The target was a putative cobalamin biosynthesis CbiX protein from Acaryochloridaceae: MSARSAYLLVAHGSRDPRSQAALHQLGHQVKQALQSRGDQSPWVKTATLEFGSVPLKQQICHWGQQLTHIDQLVILPLFLLPGTHVRVDIPDVVTTVRQFLPQSLEIEVRSHLGSHPNLCQILRATMADTDVDRWILLSHGSRYPGGNQPVETLAQQLDAAPAYWSVSPSLRQTVTQMAAQPGLKVGVKPYFLFTGSIIDTISQEVDQLKCDFKHINLTFSSPLEPSAPLVHLIQELITA

The starting design was a 74-residue minibinder: QFTPGEERYARKFLRYYLRRRLRKGIKEKPTPEEAAQAYMELGNEEGAAVLEEPEEPVEGYSEEDIDALLEALQ

Predicted complex (target, then binder):
């Protein structure tokens, strides 16, 4: 008999109810997808590092003590970049909770969502049906050495210019360089998981850039949201 | 050294950071050095959460406490 697993999808968390709803929707869609593959009662939950009703370690301890007849708890970090939360915080939580869970329960942290090579195809598909000459891939940005390399690689694969909200080159800097070509159709693709306050802030900046650069056609695309392709990618990471 | 926009962001970051410590059960006030290190390590990564941060005072911290920490970030 195959080992039975429970799956925990761990996101940063947000005060914004739109982001909260998107996380819940994604969790439900993953559960439904596992059911469609023959798992009649899949053990799937979402949890957050921040802004949950209780700390993440308490969320894991409570749920893990309820996992009867389960051999493994699989944790998937729902992060696009391997920042401090992925490299340090989630592993530290697991180390802490290990002592409060049955020794028979194996706990494994999988590679974060953004590490999946097919994420590029999901993004490319959302970009292919728009009337755009040049794409900007907009990420949060990192000051860690090498921290932006995954974004740089992805942008190259998408034939897009990378830009960052919090470090150089900024969105404004990148648009300024492109605006030398009148009539250019420029798309901004936010490399973020779910909508929320940061997306609203970026949207306002794009609106200002439209006013400042009337010679070009600037549009703002959606962030990554729950979808069948994203659910399939998550299934590959958690069931591998 | 901060522009007015950078100062507004740094203040929001400090409120976020202090509340984050409280959520984790850390009641000791951070040293200026700890706050400066946190800003270097978390300031960009937590940007979305920082923008969501309420403007209300942080429980247990005065505006003078915030001002002192802000000086360390500059």

The site combined target histidines H12, H85 and H140 with loop arginines R15 and R143, acidic E50, and hydrophobic F51 and I198. The binder met it mainly through its first and third helices. All structures and outcomes here were computed rather than measured.

The first variant changed R to L at position 23 and E to R at position 53. R23 had formed a salt bridge with target E50 and rested against target F51, while E53 had paired with target R15. The swaps compromised predicted affinity. No reliable binding pose emerged, plausibly because two salt bridges were removed together.

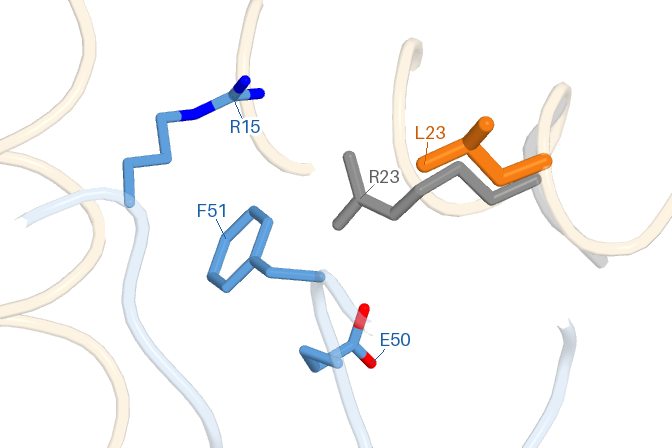
R to L at position 23, overlaid on the parent pose near target R15, E50 and F51, with the old side chain gray, the new one orange and target residues blue. In every panel, a dashed line is a polar contact in that particular model; only those that persist from model to model count as bonds in the text.

Next came E to R at position 41, in the second helix, where the binder backbone had hydrogen-bonded to target Y144. With this swap applied, modelled binding stayed flat. The arginine only grazed target T84 and D89, suggesting that charge here mattered little in this pose.

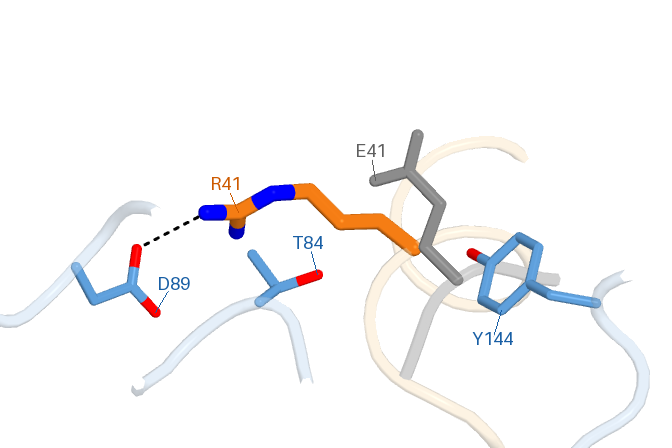
E to R at position 41, with target T84, D89 and Y144.

Two third-helix swaps followed, N to T at position 44 and E to L at position 52. N44 had hydrogen-bonded to target H140 and S166, and E52 to target S14 and the R15 backbone. Relative to the parent sequence, the pair weakened the predicted association. The pose was uncertain, and lost polar contacts at either position could have been responsible.

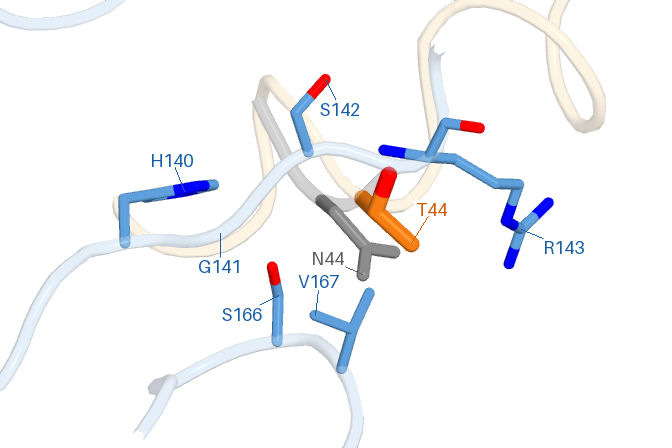
N to T at position 44, with target H140, R143 and S166.

E to S at position 28 altered a loop residue with no steady target contact. The swap seemed to leave computed affinity where it was. Serine found no partner either, as expected away from the interface.

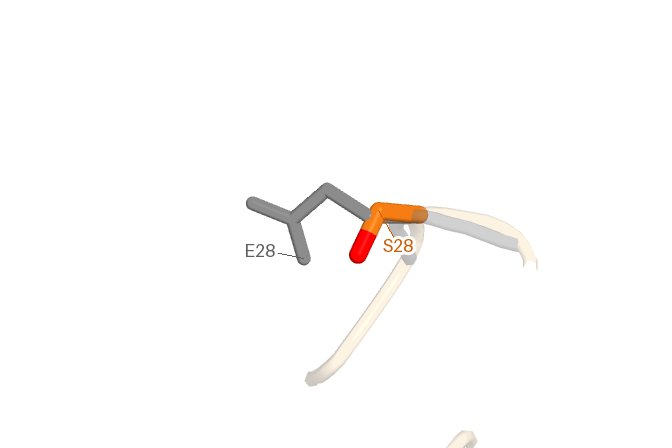
E to S at position 28, the old binder overlaid on the new pose, with no target residue close enough to draw.

R to L at position 23 was then tried with E to Q at position 52, changing residues that had touched target E50 and F51, and target S14 and R15, respectively. Binding dropped, per the model. No dependable pose remained to show which lost charge mattered.

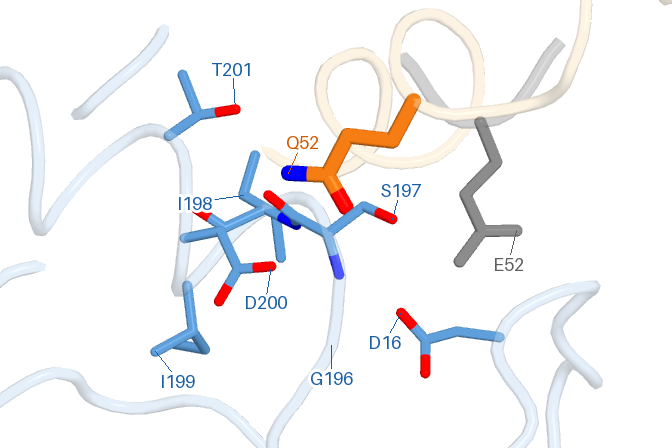
E to Q at position 52, overlaid on the parent pose, with target D16, S197 and I198.

In the first helix, R to Y at position 20 accompanied R to H at position 23. Both arginines had paired with target E50, and R20 also with target D89. The swaps cost predicted affinity and left the pose unresolved. Neither replacement normally carries a full positive charge, which probably left this acidic patch without a partner.

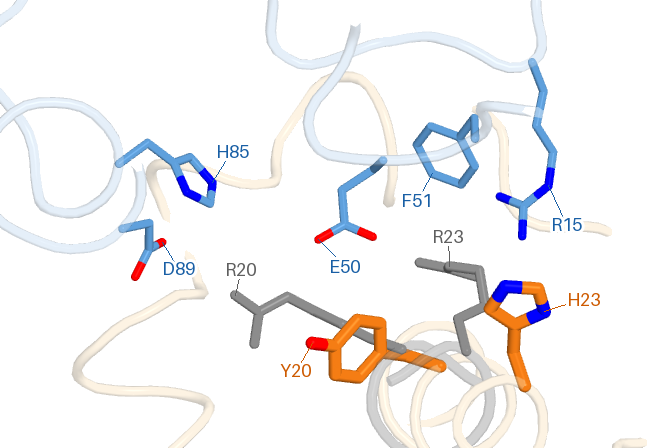
R to Y at position 20 and R to H at position 23, with target E50, F51 and D89.

Another variant joined E to V at position 45 with E to N at position 52. E45 had hydrogen-bonded to target T84 and H85, and E52 to target S14 and R15. With both applied, predicted binding went down. The binder had no clear placement, perhaps partly because a valine side chain cannot accept hydrogen bonds.

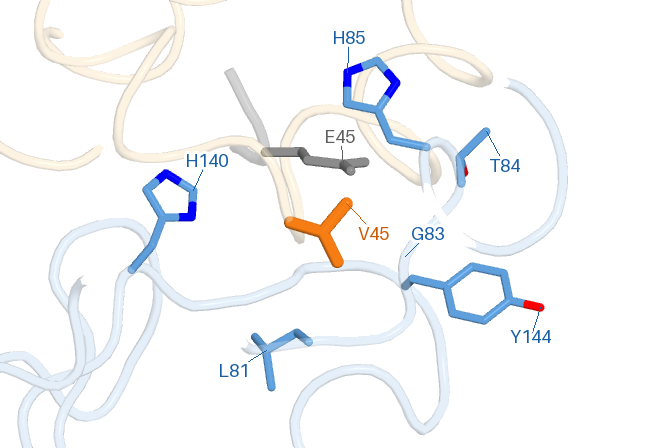
E to V at position 45, with target G83, T84 and H85.

E to Q at position 46 changed a third-helix residue hydrogen-bonded to target H12 and H85. Compared with the parent sequence, it weakened the modelled association, and no trustworthy pose resulted. Glutamine has nearly the same shape, so the histidines apparently favored the charge or the two acceptor oxygens of a carboxylate.

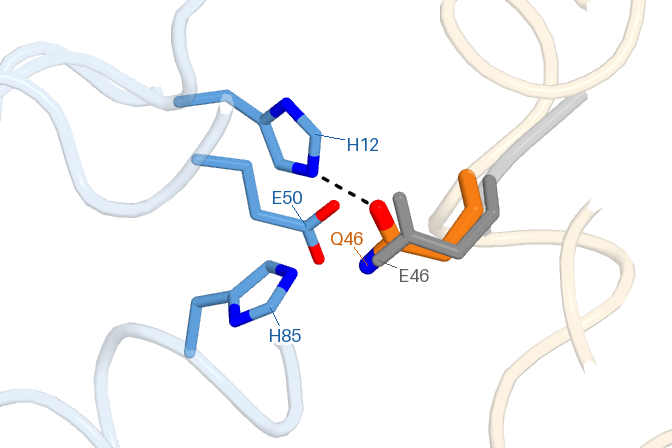
E to Q at position 46, with target H12, E50 and H85.

E to R at position 53 was then tested alone, replacing the loop residue paired with target R15. It appeared to leave predicted affinity lower. The pose was unreliable, but turning an attractive charge pair into a repulsive one was a likely cause.

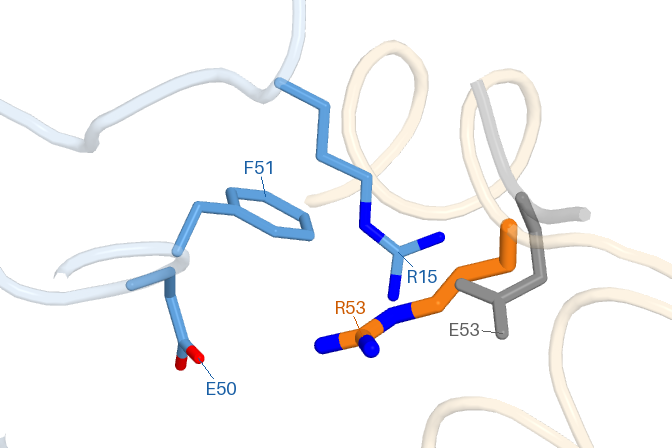
E to R at position 53, with target R15, E50 and F51.

E to I at position 45 was tried where glutamate had lain against target G83, T84 and H85. Binding fell in the model, with no settled pose. Like valine, isoleucine is nonpolar and branched near the backbone, which probably suited neither the target's polar groups nor the binder's helix.

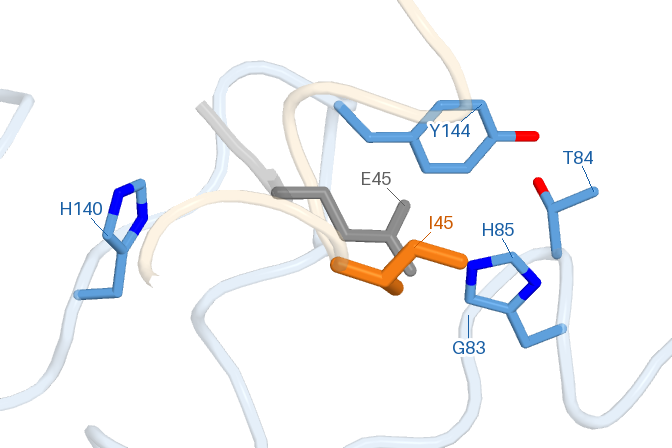
E to I at position 45, with target G83, T84 and H85.

E to R at position 41 returned alongside E to M at position 53, at the contacts with target Y144 and R15, respectively. The combination compromised computed affinity and gave no convincing pose. Since the position 41 swap had been neutral alone, the lost salt bridge at 53 was the likelier cause.

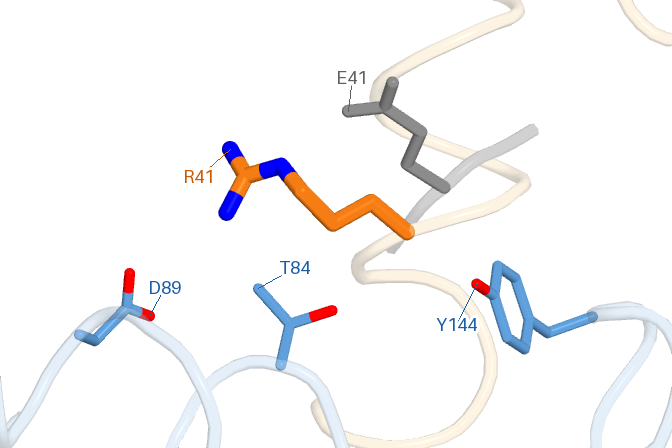
E to R at position 41, with target T84, D89 and Y144.

R to K at position 8 came with L to T at position 51. R8, in the first helix, had no steady partner, while L51, in the third, lay against target W165 and I198. With these applied, predicted binding went up, and the variant became the parent sequence. K8 stayed free, T51 sat against target S197 and I198, and the backbone of binder Y39 gained a hydrogen bond to target R143. A smaller, partly polar side chain may have suited position 51, though neither swap was tested alone.

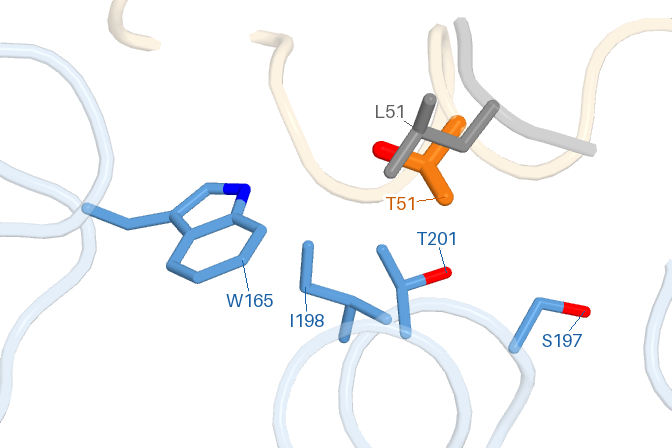
L to T at position 51, with target W165, S197 and I198.

The next variant made E to D swaps at positions 52 and 55. E52 had held target S14 and R15, while loop residue E55 had no lasting contact. Relative to the new parent sequence, the predicted association weakened. The pose was indeterminate; the shorter side chain at 52 may have missed its partners in this background.

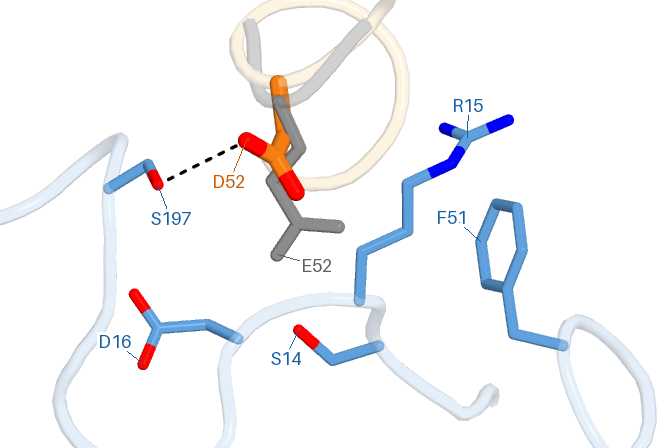
E to D at position 52, with target S14, R15 and D16.

E to W at position 52 and E to Q at position 53 replaced both acids facing target S14 and R15. They seemed to leave computed affinity far lower. No credible pose was found; adding a bulky ring while removing both charges probably disrupted the fit against this target loop.

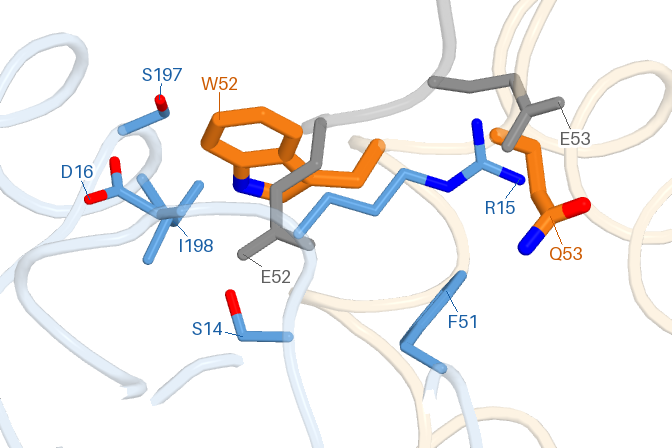
E to W at position 52 and E to Q at position 53, with target S14, R15 and D16.

E to Y at position 46 was tried at the contact with target H12 and H85. Modelled binding dropped, and the placement was uncertain. Together with the glutamine result, this pointed to a preference for the carboxylate.

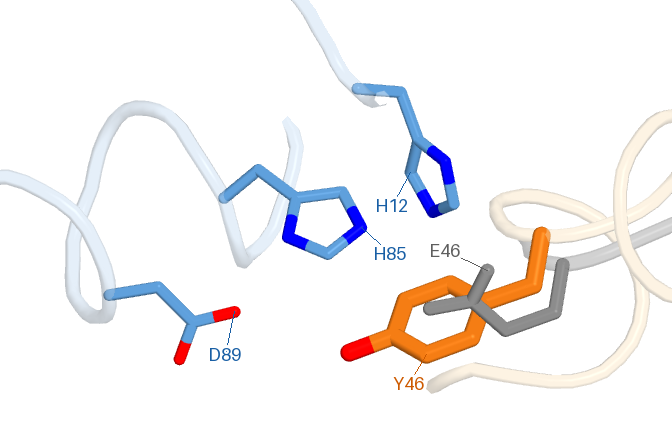
E to Y at position 46, with target H12, H85 and D89.

Q to E at position 37, in the second helix, was combined with E to D at position 55. Neither residue had touched the target consistently. The swaps greatly boosted predicted affinity, and both entered the parent sequence. Neither new residue made steady contact, but the side chains of binder Y9, Y16 and Y39 gained hydrogen bonds to target H140, H12 and R143, respectively. Binder Y39 and N44 lost backbone hydrogen bonds, and binder R19 no longer crowded the like-charged target R15. The binder apparently settled differently, though the contacts did not explain how the swaps caused this.

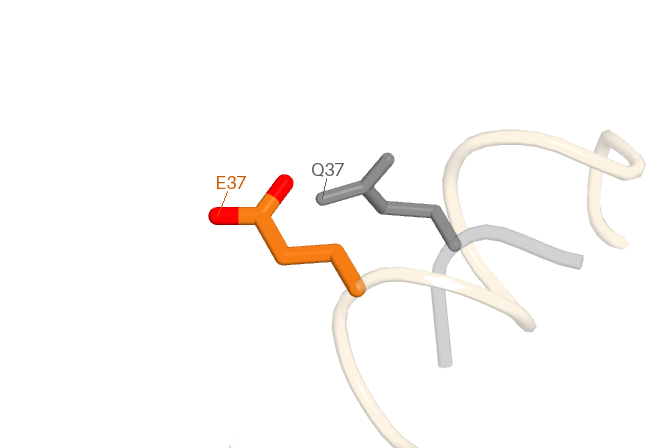
Q to E at position 37, with no target residue close enough to draw.

G to D at position 43 added a side chain in the loop before the third helix, where glycine had only brushed target H140. Once it was applied, predicted binding rose, and the swap was kept. Aspartate lightly touched target L81, G83 and H140 through S142. Binder Y16 now rested on target F51, and binder M40 and T51 gained backbone hydrogen bonds to target R143 and S197, while binder E46 lost its hydrogen bond to target H85. Aspartate often stabilizes the start of a helix, so the benefit may have been indirect.

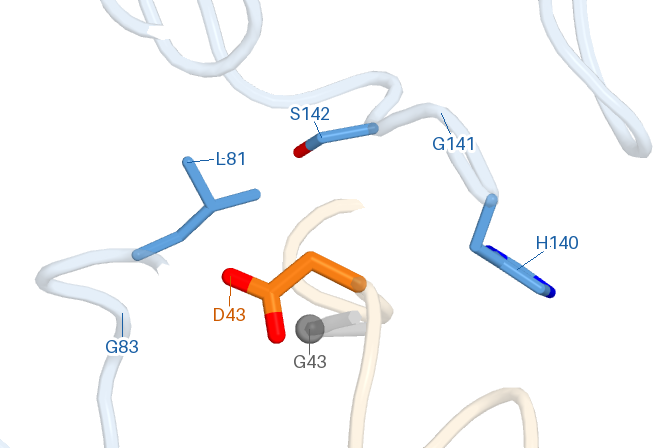
G to D at position 43, with target L81, G83 and H140.

T to V at position 51 was paired with E to D at position 52. T51 had hydrogen-bonded to target S197 and I198, and E52 to target S14 and R15. Against the parent sequence, the predicted association was essentially unaltered, and neither swap was kept. V51 still touched both partners without the hydrogen bonds. D52 lay against target R15, near the like-charged target D16, and hydrogen-bonded to target S197 instead, which may have offset the losses.

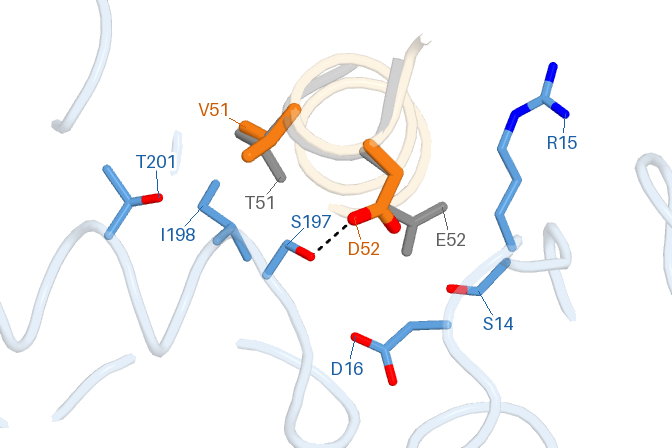
T to V at position 51 and E to D at position 52, with target R15, D16, S197 and I198.

The best design, predicted to bind far better than the start, carried K8, E37, D43, T51 and D55: QFTPGEEKYARKFLRYYLRRRLRKGIKEKPTPEEAAEAYMELDNEEGAAVTEEPDEPVEGYSEEDIDALLEALQ

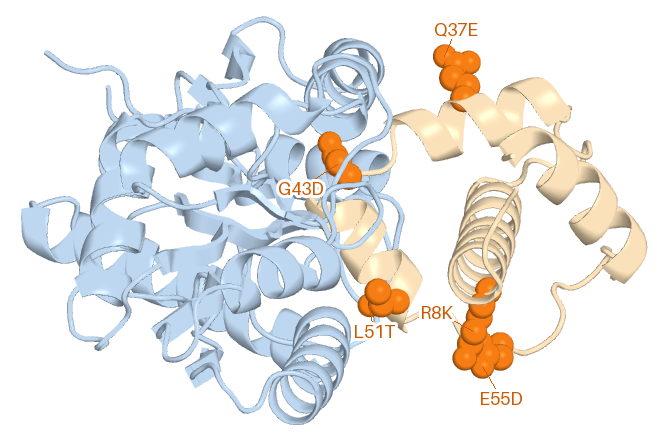
The final complex, with the target pale blue, the binder pale orange and side chains changed from the start as orange spheres.

The predictions favored an acidic third helix and adjoining loop. In the final pose, binder E45 met target H12, F79 and the L80 backbone, binder E46 lay against target H12 and H85, and binder E52 and E53 held the target loop around R15. Polar binder N44 hydrogen-bonded to target S139, H140 and Y191, while small side chains at binder 48 and 51 covered target I198. Arginines at binder 20 and 23 faced target E50, and tyrosines at binder 9, 16 and 39 added hydrogen bonds. The predictions also favored aspartate at 43 and the pairing of E37 with D55, despite little direct contact. They disfavored branched hydrophobic residues at 45, neutral ones at 46, charge reversal at 53, and every combination that removed R23 or the negative charge at 52.